The starting design was an 87-residue helical minibinder set against an antitoxin Xre/MbcA/ParS-like toxin-binding domain-containing protein from Marinobacter.

Target sequence: MYLPPEISKFNFKSKLGYVALRAFFRICKDWNTTVDEQCRLLKVGLIELERLRKLPPEPLDRDKLVRIRCFVLTYKAMVAEHGSVAKANREMRAPRRAQPFVGKTPLQLMLNGGIIGIASACKALAGEVPEIEPPVAKAS

Starting sequence: MSFSPEEEKEFEDIAKEDILDMIREMSDEELERLVEAILAAARHYRIDISQDFEELVRLGRENPRAFMDFLLKFLDAVEEIEEELEQ

Computed backbone of the complex, before any changes:
């Protein structure tokens, strides 16, 4: 494929991992996260985070896709709740009394609770969560 | 495929805002290089582009969203040609 470097960084090509990462970094910008917070949200080290920022990964593992889906659902739900993007983004750092927050902010729960905290915040704010486990489990 | 087409579109909608910000933040030199690269790639793939260099640069400055839509359509066209070449 002939694509000069100036173009290739915009190569969107419906690759789910690449599209998901662009969405993640945009949400992180909107939520005013630090690099350390971004590492915690994706559960990656600094070197890997910077690699993901600069280069499109060919595959993105299921754990990261699930995390990013939770962030997208939460982002949309907060905008719907608060009526504006600016207020929704500020409210990600506002304490909430109801379960599961109990005085913590949505972002605090996501940062400190790993995938369980992320899913709990997403469920509470958006009313749904993506499937976390692989679909290989036996039917019950 | 882990997500439905609708879920993938939600990722895309947010990701496009990131792309738009990148275009808005380009220096004049960066935008000119990008337009030159688009025109060079268009010649390589024999894709007709009705706008010339100056019109595309002006589009990128005056209407970044329209420029983004043009760029993404251009990349779709390149991908279709590359898929045909693999057949």
């Amino acid at each position: 494929m002939y694509l000069p470097p100036e173009i290739s960084k915009f190569n969107f090509k419906s690759k789910l991992g690449y599209v998901a990462l662009r969405a993640f970094f945009r949400i992180c910008k909107d939520w005013n996260t630090t690099v350390d917070e971004q590492c915690r949200l994706l559960k990656v080290g600094l070197i890997e985070l910077e690699r993901l920022r600069k280069l499109p990964p060919e595959p993105l593992d299921r754990d990261k896709l699930v995390r990013i889906r939770c962030f997208v659902l939460t982002y949309k739900a907060m905008v719907a709740e608060h009526g504006s993007v600016a207020k929704a983004n500020r409210e990600m750092r506002a304490p909430r009394r109801a379960q599961p927050f109990v005085g913590k902010t949505p972002l605090q729960l996501m940062l400190n609770g790993g995938i369980i905290g992320i899913a709990s915040a997403c469920k509470a704010l958006a009313g749904e969560v993506p499937e976390i486990e692989p679909p290989v489990a036996k039917a019950s | 495929m882990s997500f439905s087409p609708e879920e993938e579109k939600e990722f895309e909608d947010i990701a496009k805002e990131d792309i738009l910000d990148m275009i808005r933040e380009m220096s004049d030199e960066e935008l000119e290089r990008l337009v030159e690269a688009i025109l060079a790639a268009a010649r390589h793939y024999r894709i007709d582009i009705s706008q010339d260099f100056e019109e595309l640069v002006r589009l990128g400055r005056e209407n970044p969203r329209a420029f983004m839509d043009f760029l993404l359509k251009f990349l779709d066209a390149v991908e279709e040609i590359e898929e045909e070449l693999e057949q």

The binder's first helix lay across a nonpolar target surface bordered by the basic R22, R26, R69 and K76. Its second and fourth helices held the target's N-terminal segment, including L3, I7 and F10.

All structures and outcomes here were computed by prediction, and none was measured in an assay. Each mutant was compared with its template, the best design up to that point. Residues below belong to the binder unless assigned to the target.

## Mutant 1: A15D/E17D

In helix 1, A15 touched target R22, and E17 made a backbone hydrogen bond to target R26. Introducing A15D/E17D gave looser predicted binding. The mutant could not be placed reliably, so contacts offered no explanation.

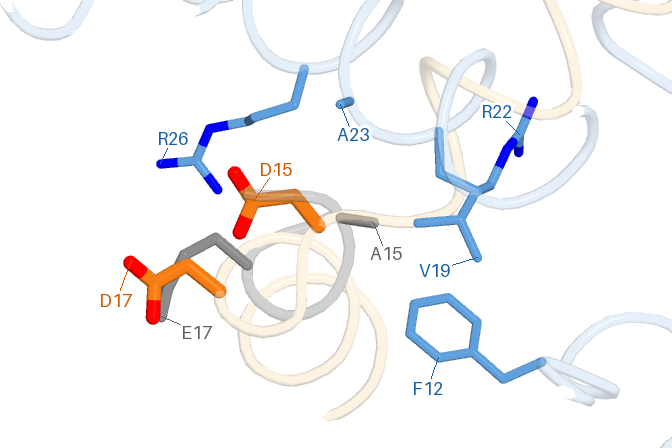
A15D/E17D laid onto the template's pose near target R22 and R26, with old side chains gray, new ones orange and target residues blue. Only one of the repeated predictions is pictured each time, with dashes for its possible hydrogen bonds; the discussion ignores those that don't recur across predictions.

## Mutant 2: I38F

I38, in helix 2, rested against target I7. The model estimated that I38F boosted binding, and this mutant became the template. The ring only grazed target I7, but A15, D18 and I23 gained contacts with target V19, R26 and F10, respectively, while M22 and M26 left target F10. The benefit may have come from repacking around the larger side chain.

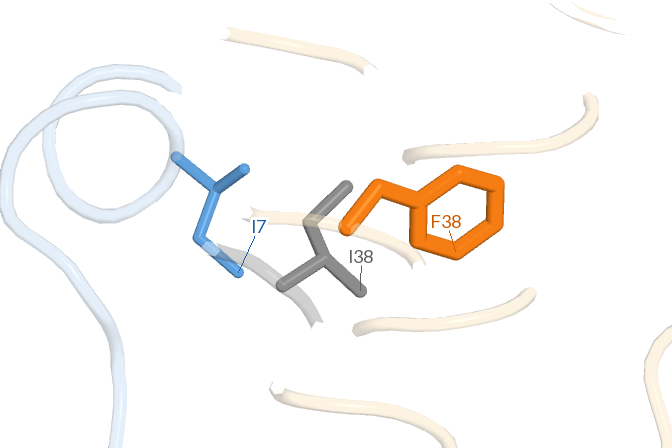
I38F beside target I7.

## Mutant 3: E10R

E10, in helix 1, formed salt bridges with target R69 and K76. The E10R mutant was predicted to be the weaker binder. Arginine still touched target K76 but made neither bridge, and its positive charge probably suited this basic patch poorly.

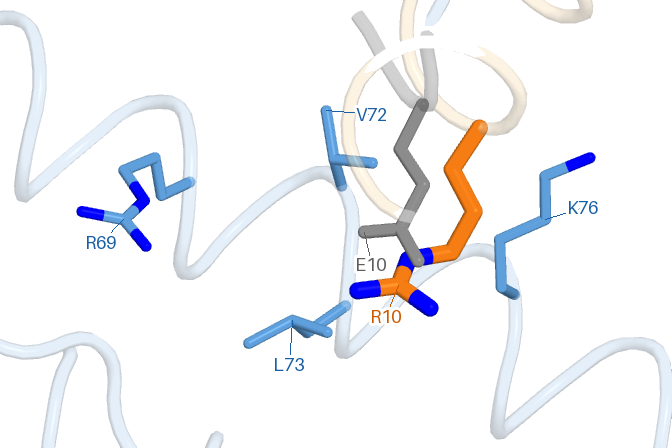
E10R with target R69, V72, L73 and K76.

## Mutant 4: I14A

I14, in helix 1, nestled among target A23, R26, I27, V72 and Y75. When I14A was introduced, predicted binding declined sharply. No dependable pose emerged, but alanine was presumably too small to fill this largely hydrophobic site.

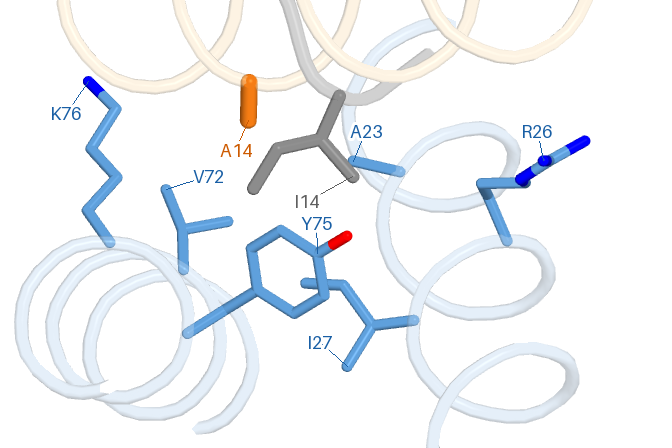
I14A with target A23, I27, V72 and Y75.

## Mutant 5: E8V/E82Y

E8 in helix 1 touched target L16, and E82 in helix 4 touched target M1. Introducing E8V/E82Y gave tighter predicted binding, and both mutations were carried forward. Valine only brushed target L16, while tyrosine lay against target M1. Removing charge beside nonpolar residues may have helped, though neither mutation was tested alone.

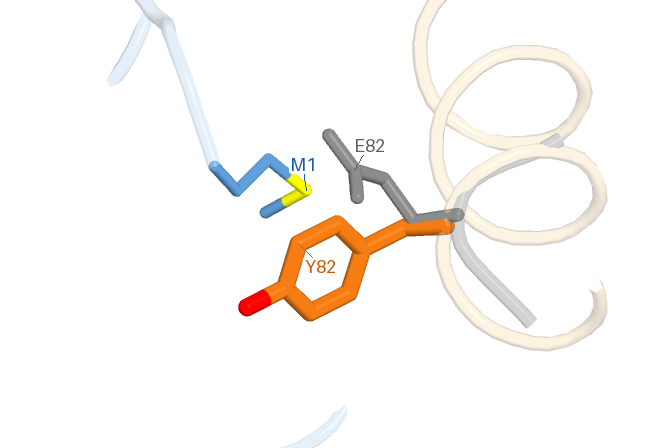
E82Y beside target M1, with the old binder laid onto the new pose.

## Mutant 6: D18M

D18, in helix 1, formed a salt bridge with target R22. The model estimated that D18M diminished binding. Methionine lay against that arginine without pairing with its charge, and E10 lost its bridge to target K76. New contacts from binder M1 to target P59 and D61 apparently did not compensate.

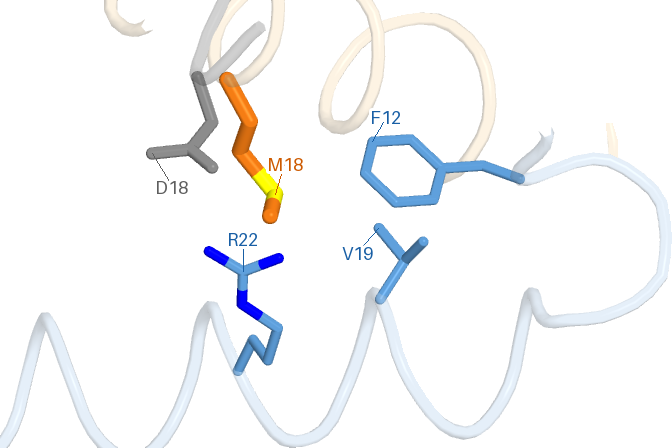
D18M near target F12, V19 and R22, with the old binder laid onto the new pose.

## Mutant 7: I19A

I19, in helix 1, contacted target F10 and F12. The I19A mutant was predicted to be neither clearly stronger nor weaker, and the template was retained. Alanine still reached both rings, suggesting that bulk here was dispensable.

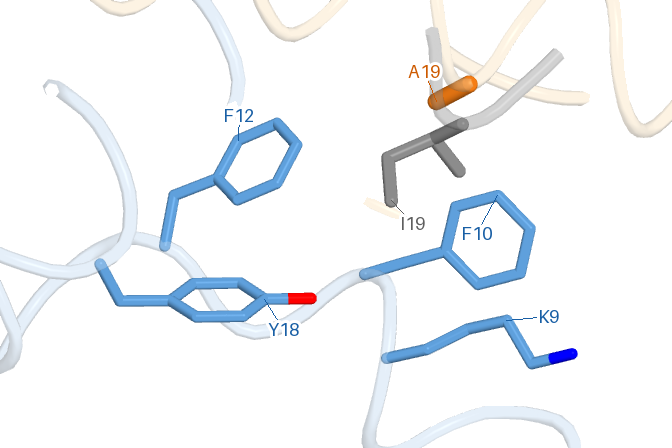
I19A with target K9, F10, F12 and Y18.

## Mutant 8: E17G

E17 met target R26 through a backbone hydrogen bond. When E17G was introduced, predicted binding declined. The bond survived, so the contacts did not explain the result. Glycine's flexibility may have destabilized helix 1.

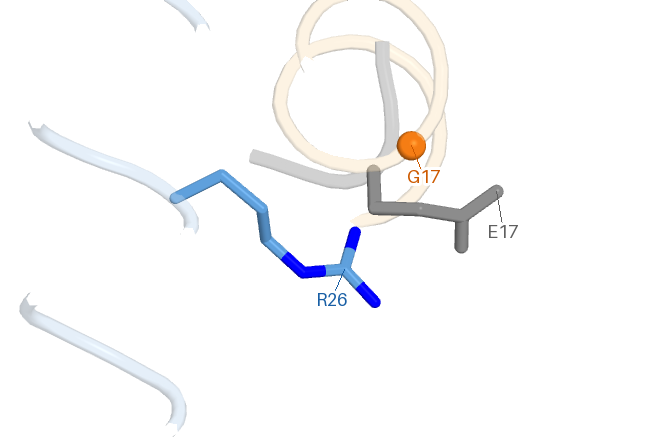
E17G beside target R26.

## Mutant 9: D18N/E79W

D18 paired with target R22, while E79 in helix 4 touched target K13. Introducing D18N/E79W gave looser predicted binding. Asparagine hydrogen-bonded to target R22, tryptophan touched target K13 and S14, and E17 lost its bond to target R26. Losing the salt bridge was a plausible cause, as with D18M, but the tryptophan could also have contributed.

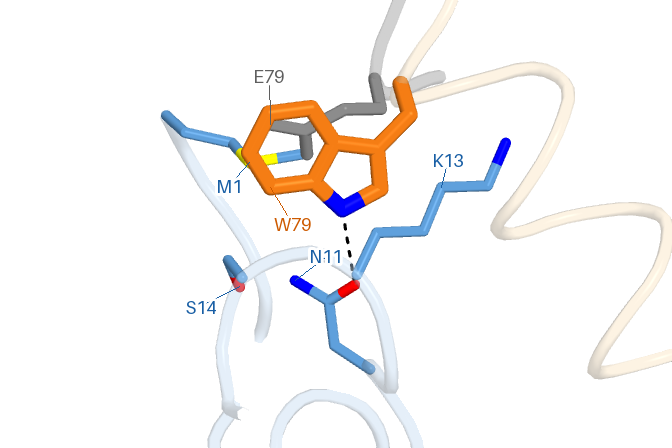
E79W with target M1, N11, K13 and S14.

## Mutant 10: M22E/L75M

M22 in helix 1 scarcely reached target R22, and L75 in helix 4 sat against target L3, I7, F10 and N11. The model estimated that M22E/L75M boosted binding greatly, and the pair entered the template. E22 formed salt bridges with target K9 and R22, while M75 kept leucine's partners. The new charge pairs offered the likeliest explanation, although this mutant did not separate the two mutations.

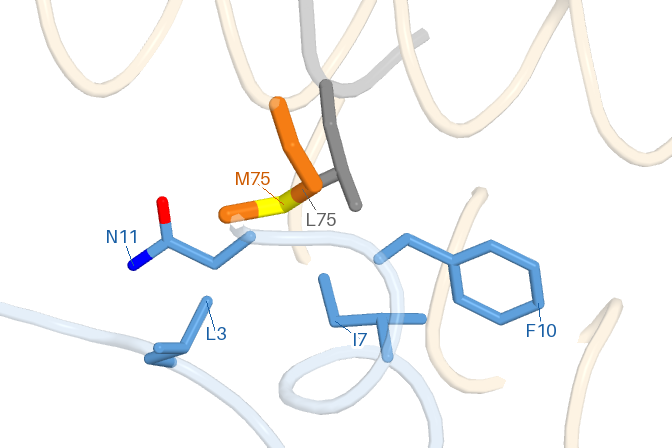
L75M among target L3, I7, F10 and N11.

## Mutant 11: F11S/I14L

In helix 1, F11 contacted target L16, A20, I68, R69 and V72, and I14 contacted target A23, R26, I27 and V72. The F11S/I14L mutant was predicted to be by far the weaker binder. Leucine retained much of isoleucine's packing, but serine made only glancing contacts, and E10 lost its bridge to target R69. Emptying the aromatic site probably mattered, though a cost from leucine could not be excluded.

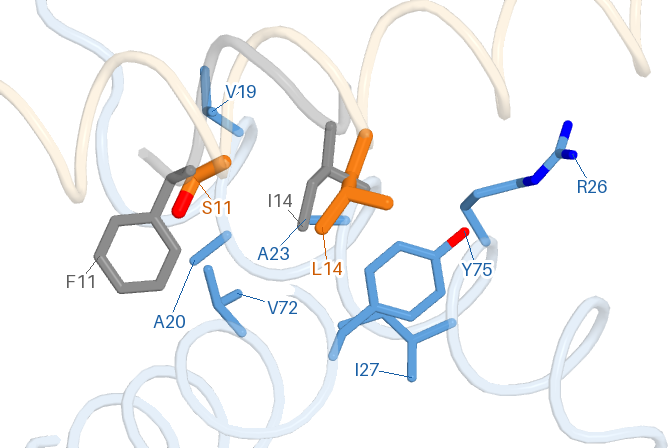
F11S/I14L with target V19, A20, A23, I27 and V72.

## Mutant 12: Y82N

Y82 lay against target M1. When Y82N was introduced, predicted binding held about steady, and the template kept tyrosine. Asparagine made the same contact, suggesting that this position did not need an aromatic ring.

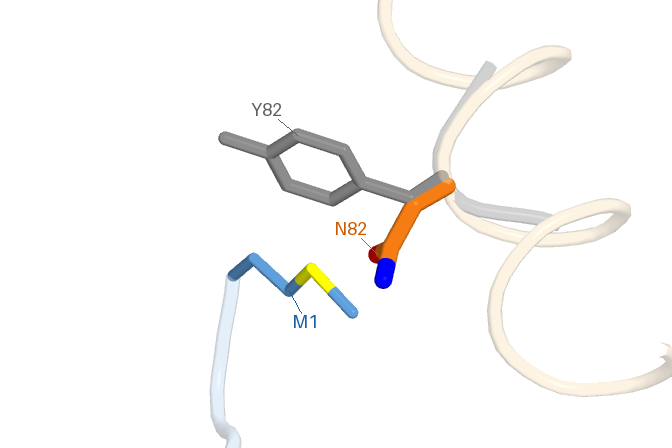
Y82N beside target M1.

## Mutant 13: E7K

E7, early in helix 1, leaned on target R69 and formed a salt bridge with it. Introducing E7K gave much looser predicted binding. Lysine found no lasting partner, and the binder shifted, moving F3 from target L65 and R69 to target A23. As with E10R, repulsion from the basic patch was a likely cause.

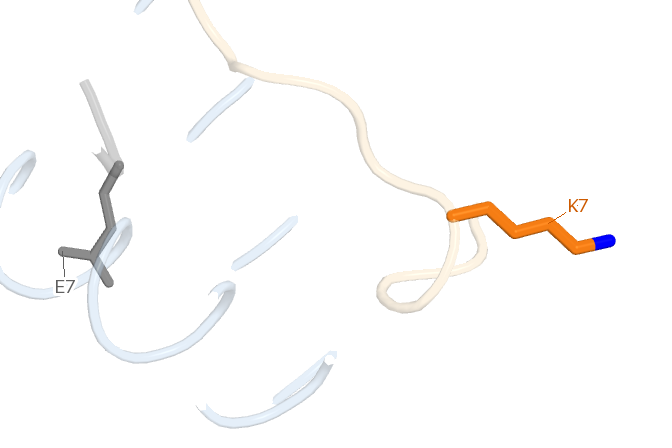
E7K, with the old binder laid onto the new pose and no target residue near enough to draw.

## Mutant 14: F11W/R33K

F11 occupied its hydrophobic site, while R33 in helix 2 skimmed target E6. The model estimated that F11W/R33K diminished binding. Tryptophan kept most of phenylalanine's partners but exchanged target I68 for L65, and lysine made no persistent contact. The larger ring may have fitted less well, but its effect was not isolated.

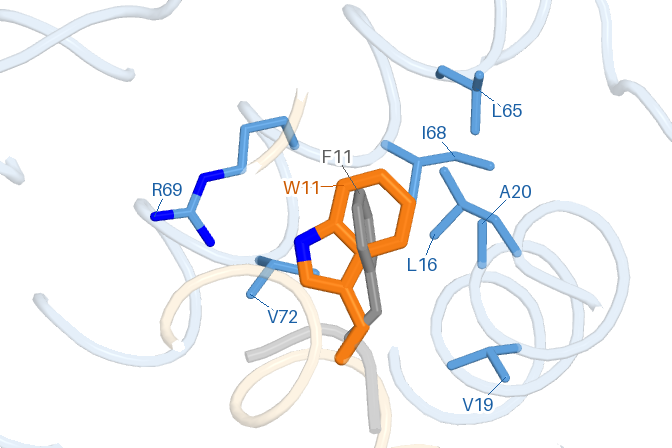
F11W among target L16, A20, L65, I68, R69 and V72.

## Mutant 15: E22N

E22 bridged target K9 and R22. The E22N mutant was predicted to bind more weakly than the template. The shorter, neutral asparagine made neither salt bridge and hardly reached target R22, and the binder shifted. This single mutation supported the inference that glutamate had contributed to the gain from M22E/L75M.

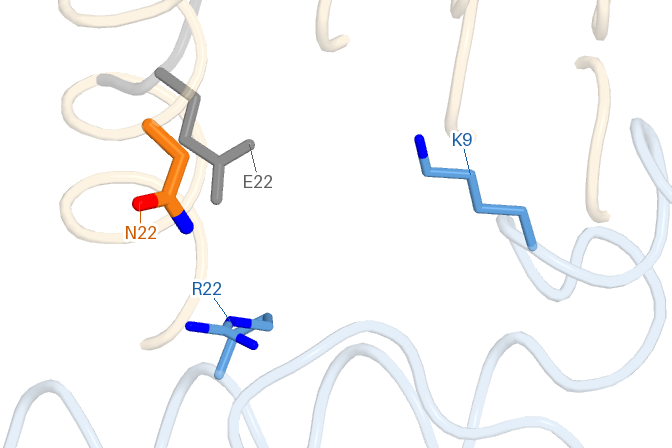
E22N with target K9 and R22.

## Mutant 16: F3M

F3, in the loop before helix 1, rested on target L65 and R69. When F3M was introduced, predicted binding declined steeply. The binder moved, methionine made only slight contact with target A23, and E7 lost its bridge to target R69. The flat ring may have been needed to seat this end of the helix.

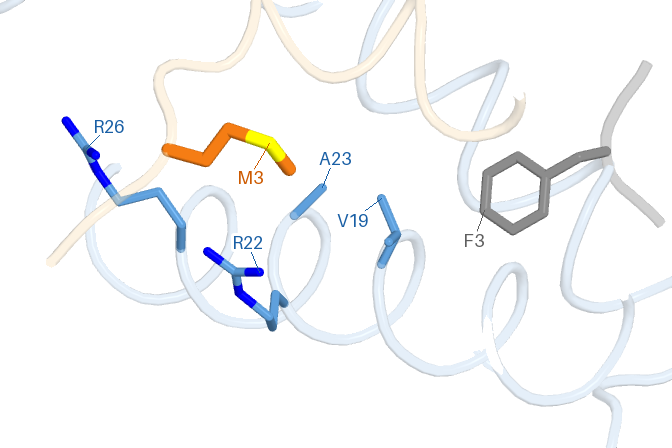
F3M near target V19, R22, A23 and R26, with the old binder laid onto the new pose.

## Mutant 17: A37F

A37, in helix 2, sat against target P4 and E6. Introducing A37F gave far looser predicted binding. Phenylalanine met target I7 instead, and in the altered pose E12 and A15 lost target F12. The ring was probably too large for this close approach between the chains.

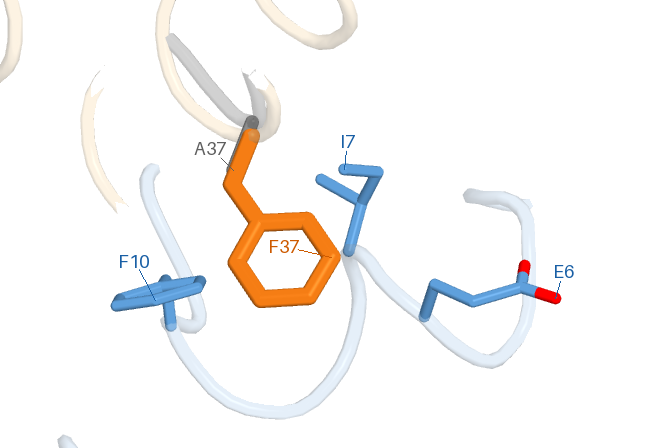
A37F near target E6, I7 and F10, with the old binder laid onto the new pose.

## Mutant 18: E12F

E12, in helix 1, lay against target F12 and V19. The model estimated that E12F greatly diminished binding. The new ring only grazed target V19, and the binder slid, taking A15 and K16 away from target F12. Despite its nonpolar neighbors, the position seemed unable to accommodate phenylalanine in the original pose.

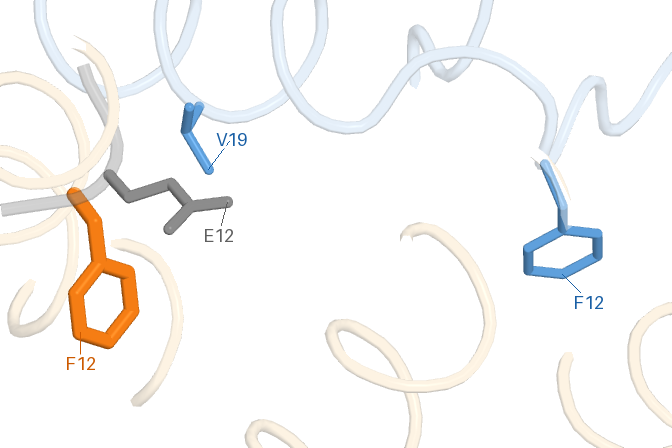
Binder mutation E12F beside target F12 and V19.

## The resulting design

The best design was mutant 10, which carried E8V/M22E/I38F/L75M/E82Y and was predicted to bind far better than the starting design.

Final sequence: MSFSPEEVKEFEDIAKEDILDEIREMSDEELERLVEAFLAAARHYRIDISQDFEELVRLGRENPRAFMDFLLKFMDAVEEIYEELEQ

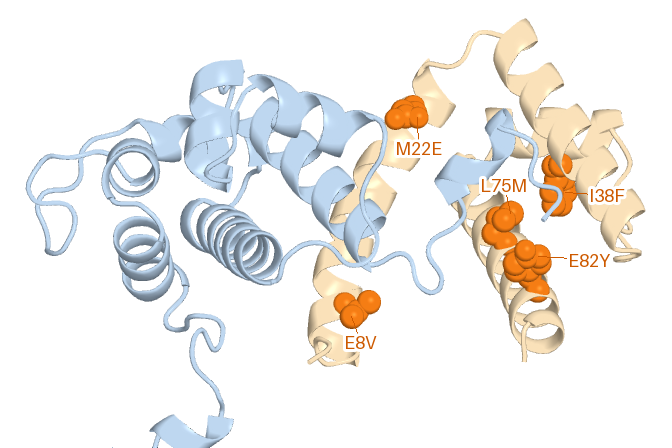
The final complex, with the target pale blue, the binder pale orange and side chains that differ from the start as orange spheres.

The predictions favored a binder with hydrophobic anchors flanked by acids. Phenylalanine at positions 3 and 11 and isoleucine at 14 covered the target surface around L16, A23, L65 and V72. E7 and E10 paired with the target's R69 and K76 patch, D18 with target R22, and E22 with target K9 and R22. Nonpolar L34, A37 and M75 held the target's N-terminal segment, and phenylalanine was preferred to isoleucine at nearby position 38. Positions 19 and 82 tolerated smaller side chains.

The predictions disfavored reversing or neutralizing those acids, removing the ring at 3, shrinking the anchor at 14 and placing glycine at 17. Both replacements of F11 also fared worse, though each came with a second mutation. Added hydrophobic bulk depended on its location: phenylalanine at 12 or 37 displaced the binder and sharply weakened predicted binding.